How does an antibody grip a helical surface on which acidic and basic side chains lie close together, with only small nonpolar patches between them? This site on an acyl carrier protein from Actinomycetota poses that problem, because a charge that suits one neighbour may repel the next. Every structure and effect on binding described here is computed, not measured.

The target sequence is: MNRSPTMPVPTNTEVLQAIREELDAIKVPGAQEATEDQTWQDLDVDSLDLVELVKALEDRFGVAIADGRLKAIKTVGDAVALVQELAAEGAVA

The starting antibody Fv is: VH: QVQLVQSGAEVKKPGASVKVSCKASGYTFTNYSMHWVRQAPGQGLEWMGYILPAAGTTKYNEKFKGKATMTSDTSASTAYMELSSLRSDDTAVYYCARLRVSEGDAFDYWGQGTTVTVSS VL: DIVMTQSPSTLSASVGDRVTITCKASQSDDLDVAWYQQKPGKAPKLLISDASTLASGVPSRFSGSGSGTEFTLTISSLQPDDFATYFCQQRSFYPYTFGQGTKLEIK

Numbering runs sequentially along each chain. Binder residues are labelled heavy or light, and all others belong to the target. Each design is compared with the parent sequence, meaning the best one so far.

Would you expect mutating heavy serine 33 to proline, in CDR-H1 where the serine grazes Glu85, to help the binder engage the target?

No, it is predicted to hinder engagement. No reliable pose emerges, so contacts cannot explain the loss, though proline may constrain the loop unfavourably.

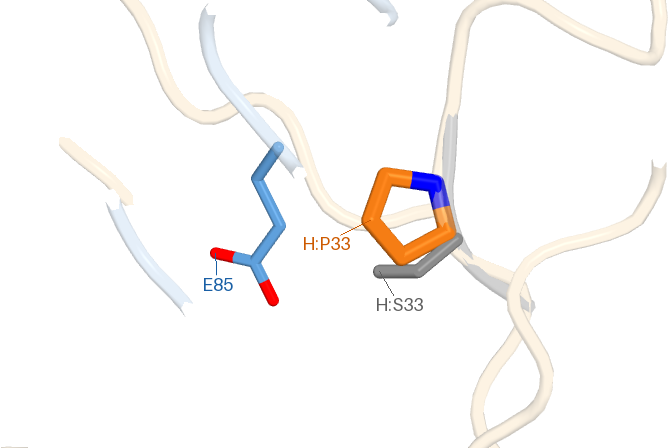
Heavy serine 33 to proline is overlaid on the parent pose near Glu85, with the old side chain gray, the new one orange and target residues blue. Each close-up shows one of several predicted models, with close polar atoms joined by dashes; the description keeps to bonds found in a majority of the models.

Heavy Asn31 rests against Ala88 and shares a backbone hydrogen bond with Glu89, which heavy Ser102 in CDR-H3 also hydrogen-bonds. Does mutating heavy asparagine 31 to arginine and heavy serine 102 to threonine compromise recognition?

Yes, predicted recognition suffers badly. The binder cannot be placed with confidence, and this pair alone does not reveal which mutation is responsible.

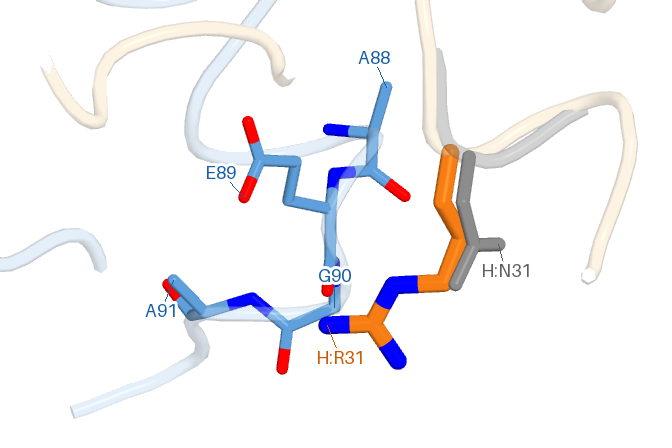
Heavy asparagine 31 to arginine is overlaid on the parent pose near Ala88 and Glu89.

How does heavy serine 102 to threonine, beside Glu89, alter recognition when paired instead with light aspartate 50 to threonine, at a CDR-L2 position lacking any stable contact?

Predicted recognition is essentially unchanged, and the parent sequence stays. Heavy Thr102 keeps the hydrogen bonds and adds packing against Glu89 and Ala91, while light Thr50 remains unengaged. This tolerance suggests that heavy Arg31 causes the previous loss.

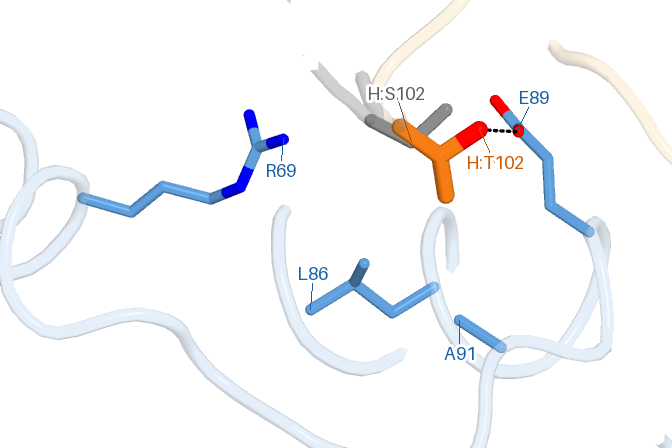
Heavy serine 102 to threonine is shown with Arg69, Leu86, Glu89 and Ala91.

Heavy Thr57 in CDR-H2 hydrogen-bonds to Gln84, and heavy Asp105 in CDR-H3 forms a salt bridge with Arg69. Would you expect heavy threonine 57 to arginine plus heavy aspartate 105 to tyrosine to help?

Yes, the pair is predicted to help, and both mutations enter the parent sequence. Heavy Arg57 bonds to Gln84 and Asn12, pairs with Glu36, and lies against Val80 and Ala81, as suits a long chain with a charged tip. Heavy Tyr105 packs against Arg69, which no longer sits close to the like-charged light Arg91. These gains apparently outweigh the lost salt bridge and lost packing at Ala88 and Lys71, but neither mutation can be credited alone.

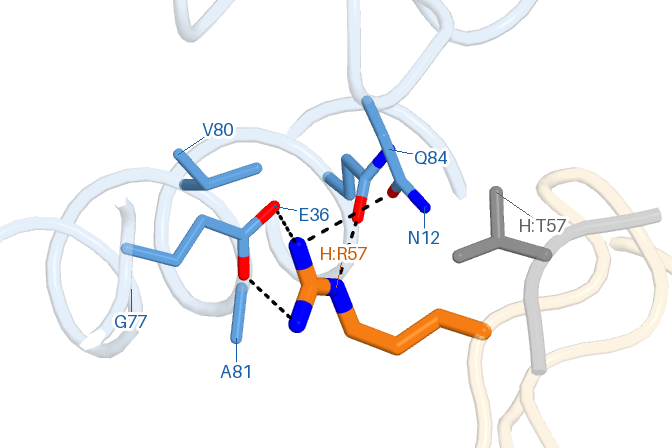
Heavy threonine 57 to arginine is shown with Asn12, Glu36, Val80, Ala81 and Gln84.

Heavy Tyr105 now leans on Arg69, which light Arg91 in CDR-L3 only brushes. Does heavy tyrosine 105 to glutamate with light arginine 91 to glutamine compromise recognition?

Yes, modelled recognition is compromised. Heavy Glu105 both packs and forms a salt bridge with Arg69, and light Gln91 stays marginal. The contacts do not explain the decline, though the aromatic ring may be missed.

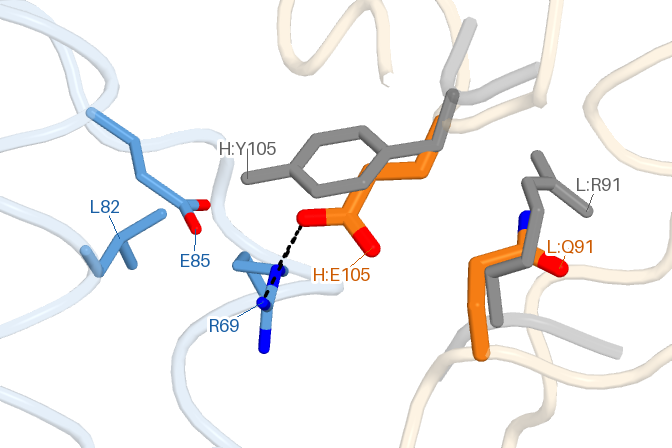
Heavy tyrosine 105 to glutamate and light arginine 91 to glutamine are shown with Arg69, Leu82 and Glu85.

How does recognition respond to heavy tyrosine 105 to aspartate, replacing the ring on Arg69, together with light serine 92 to tyrosine, where the serine skims Arg69 and Ala72?

Predicted recognition worsens sharply. Heavy Asp105 regains its salt bridge, and light Tyr92 presses against Arg69 and Ala72. These contacts look favourable, so the cause is uncertain: perhaps the lost heavy-chain ring, perhaps new bulk in CDR-L3.

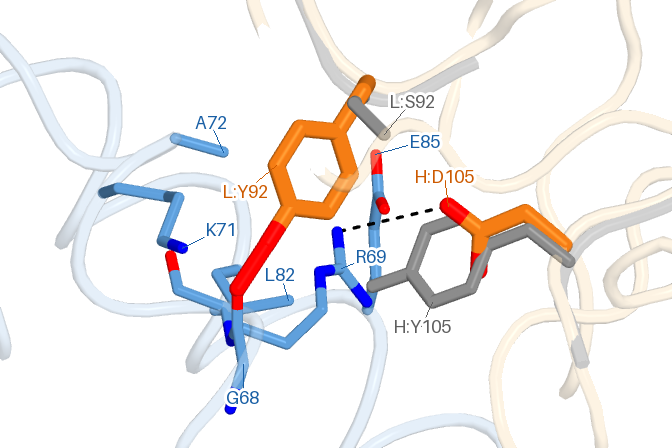
Light serine 92 to tyrosine and heavy tyrosine 105 to aspartate are shown with Arg69, Lys71 and Ala72.

Would you expect heavy alanine 55 to asparagine to help, given that this CDR-H2 alanine sits against Gln84?

No, it is predicted to hinder engagement greatly. No dependable pose results, possibly because a larger, polar side chain does not fit where the methyl group does.

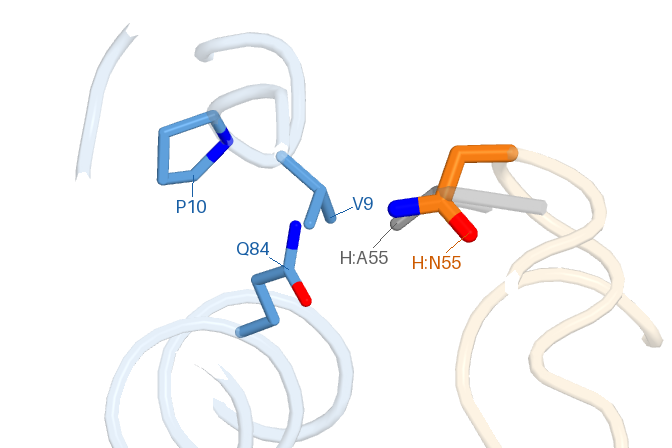
Heavy alanine 55 to asparagine is overlaid on the parent pose near Val9, Pro10 and Gln84.

Heavy Arg57 links Asn12, Glu36 and Gln84, while heavy Val101 in CDR-H3 touches Leu86 and Glu89 and bonds to the latter through its backbone. Does heavy arginine 57 to threonine with heavy valine 101 to tyrosine compromise recognition?

Yes, the computed loss is severe, and the pose becomes uncertain. Removing the arginine's network and crowding the valine's site are both plausible causes.

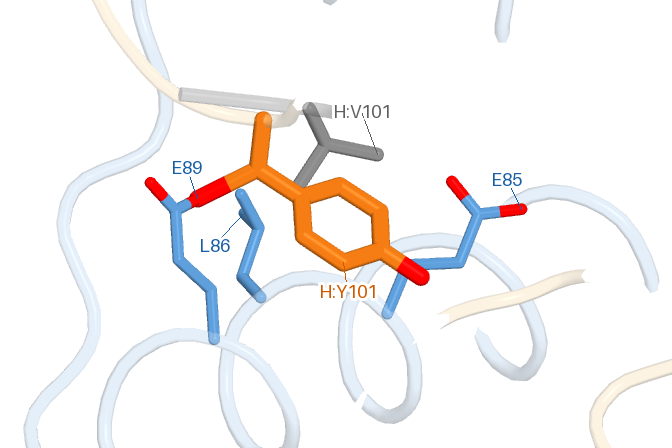
Heavy valine 101 to tyrosine is shown with Glu85, Leu86 and Glu89.

How does light phenylalanine 93 to aspartate, replacing a CDR-L3 ring that rests on Lys71 and Ala72, alter recognition?

Predicted recognition improves, and the mutation is carried forward. Light Asp93 still contacts Lys71 and adds a salt bridge to Lys74, while light Tyr94 meets Ala72 and light Tyr96 hydrogen-bonds to Arg69. A carboxylate probably complements these lysines better than a nonpolar ring.

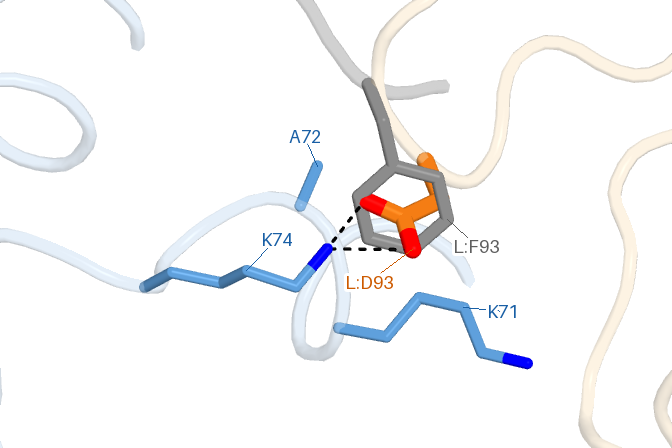
Light phenylalanine 93 to aspartate is shown with Lys71, Ala72 and Lys74.

Would you expect heavy tyrosine 32 to histidine to help, where the CDR-H1 tyrosine lies against Glu89 and Val92?

No, modelled engagement seems unaffected, so the tyrosine stays. Heavy His32 keeps the Glu89 packing and adds a hydrogen bond there, which may offset losing Val92.

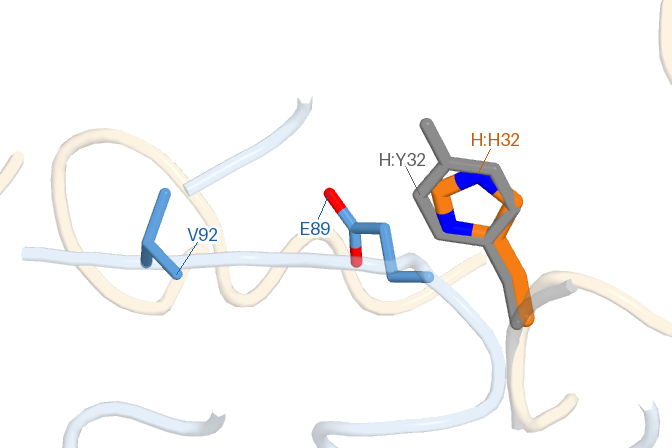
Heavy tyrosine 32 to histidine is shown with Glu89 and Val92.

Does heavy leucine 52 to methionine, at a CDR-H2 position nestled against Gln84, compromise recognition?

Yes, predicted recognition falls steeply, leaving no trustworthy pose to inspect. Both residues are nonpolar, so leucine's branched shape may be what matters.

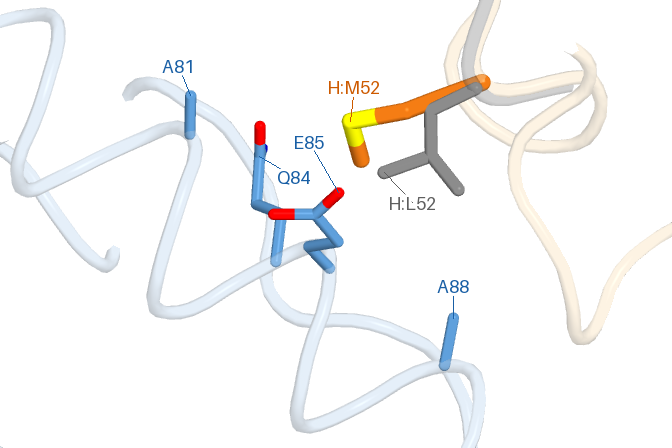
Heavy leucine 52 to methionine is overlaid on the parent pose near Ala81, Gln84 and Glu85.

How does light arginine 91 to serine alter recognition, now that this arginine makes a backbone hydrogen bond to Arg69?

Computed recognition improves, and the serine joins the parent sequence. The backbone bond survives, and Arg69 trades its bond with light Tyr96 for a salt bridge with light Asp32. Elsewhere, heavy Ser33 bonds to Glu85 and heavy Arg100 pairs with Glu89. Removing a bulky positive group probably lets Arg69 settle. Glutamine also removes that charge, but its accompanying mutation may mask any benefit.

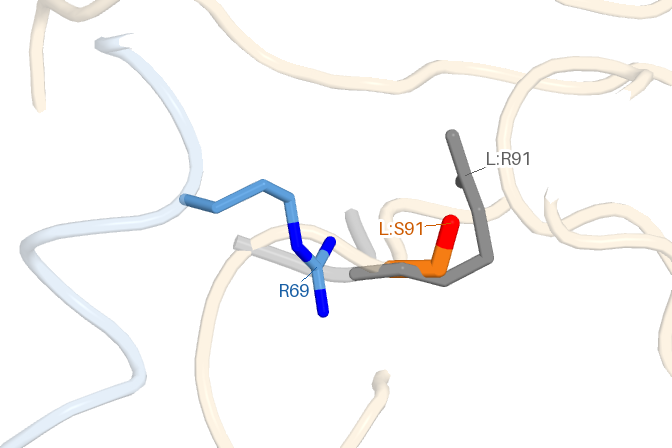
Light arginine 91 to serine is shown with Arg69.

Heavy Val101 contacts Glu85, Leu86 and Glu89, and heavy Tyr105 covers Arg69. Would you expect heavy valine 101 to isoleucine with heavy tyrosine 105 to lysine to help?

No, the pair is predicted to hinder engagement strongly. The pose shifts: heavy Ile101 moves to Asp78 and Leu82, heavy Lys105 forms a salt bridge with Asp78, and CDR-H1 loses contacts with Ala88 and Val92. Repulsion between the lysine and Arg69 could contribute, although the mutations are not separated.

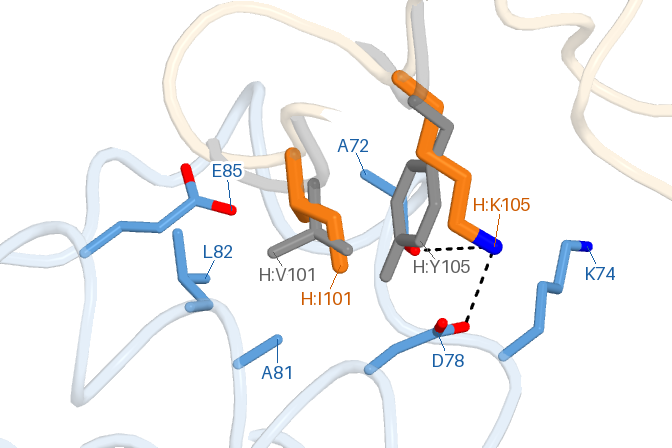
Heavy valine 101 to isoleucine and heavy tyrosine 105 to lysine are shown near Asp78, Leu82 and Glu85, with the parent overlaid on the new pose.

Does light serine 92 to tryptophan compromise recognition, given that the serine only just reaches Gly68, Arg69, Lys71 and Ala72?

Yes, predicted recognition declines. Light Trp92 packs against Gly68 and Lys71 and makes a backbone bond to Arg69, but the salt bridge between light Asp32 and Arg69 disappears. As with tyrosine here, bulk may disturb the arrangement around Arg69.

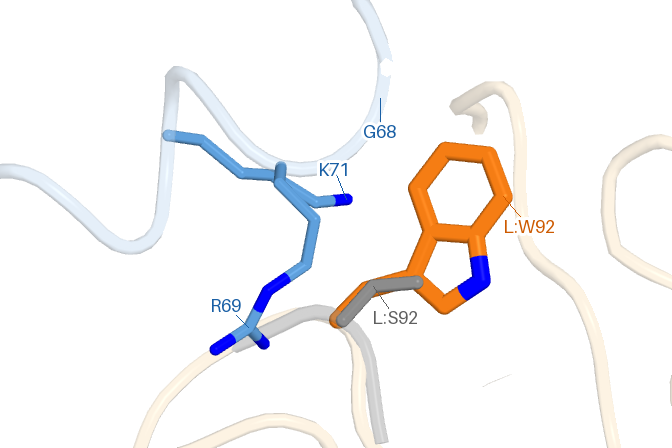
Light serine 92 to tryptophan is shown with Gly68, Arg69 and Lys71.

How does heavy leucine 52 to arginine alter recognition, with the leucine now touching both Gln84 and Glu85?

Modelled recognition becomes far worse, with no convincing pose despite the nearby acid. Together with methionine, this suggests that longer side chains fit poorly here.

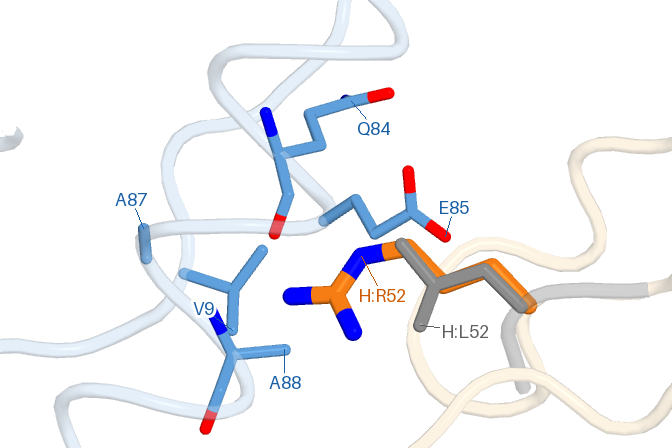
Heavy leucine 52 to arginine is overlaid on the parent pose near Val9, Gln84 and Glu85.

Would you expect heavy tyrosine 32 to methionine, replacing the ring against Glu89 and Val92, to help?

No, it is predicted to hinder engagement severely. Heavy Met32 retains only Glu89, and neighbouring heavy Asn31 loses its hold on Ala88, Glu89 and Val92 while gaining contact with Val9. Since histidine is tolerated, a flat ring may keep this loop positioned.

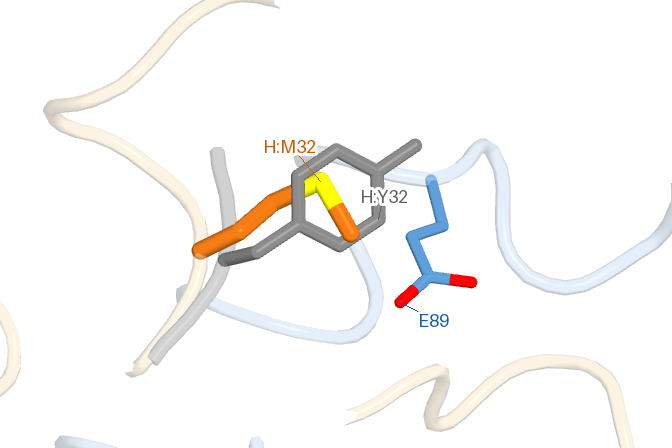
Heavy tyrosine 32 to methionine is shown near Glu89, with the parent overlaid on the new pose.

The best design overall combines heavy threonine 57 to arginine, heavy aspartate 105 to tyrosine, light arginine 91 to serine and light phenylalanine 93 to aspartate. Its interface is confidently modelled, and it is predicted to engage far better than the start.

Its sequence is: VH: QVQLVQSGAEVKKPGASVKVSCKASGYTFTNYSMHWVRQAPGQGLEWMGYILPAAGRTKYNEKFKGKATMTSDTSASTAYMELSSLRSDDTAVYYCARLRVSEGYAFDYWGQGTTVTVSS VL: DIVMTQSPSTLSASVGDRVTITCKASQSDDLDVAWYQQKPGKAPKLLISDASTLASGVPSRFSGSGSGTEFTLTISSLQPDDFATYFCQQSSDYPYTFGQGTKLEIK

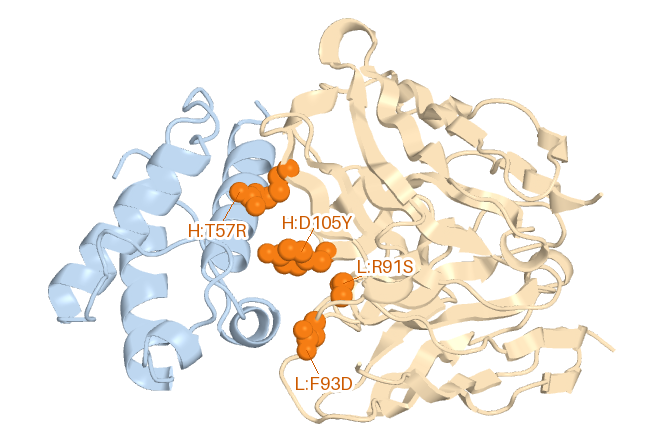
The whole complex is shown with the target pale blue, the binder pale orange and side chains that differ from the start as orange spheres.

What, then, does this target want from a binder?

Around Gln84, the predictions favour a long, positive heavy Arg57 reaching Glu36, supported by branched heavy Leu52 and small heavy Ala55. Around Glu89, they favour hydrogen bonds from heavy Asn31 and heavy Ser102, packing from heavy Val101, and a ring at heavy position 32. On the basic patch, they favour acidic light Asp93 facing Lys74 and small, neutral light Ser91 beside Arg69. Aromatic heavy Tyr105 also appears to suit Arg69, though neither it nor heavy Arg57 is tested alone.

The predictions argue against proline at heavy 33, longer side chains at heavy 52 and 55, bulk at light 92 and positive charge near Arg69. An added contact or salt bridge is no guarantee of a better predicted fit, so each is best weighed against what its neighbours lose.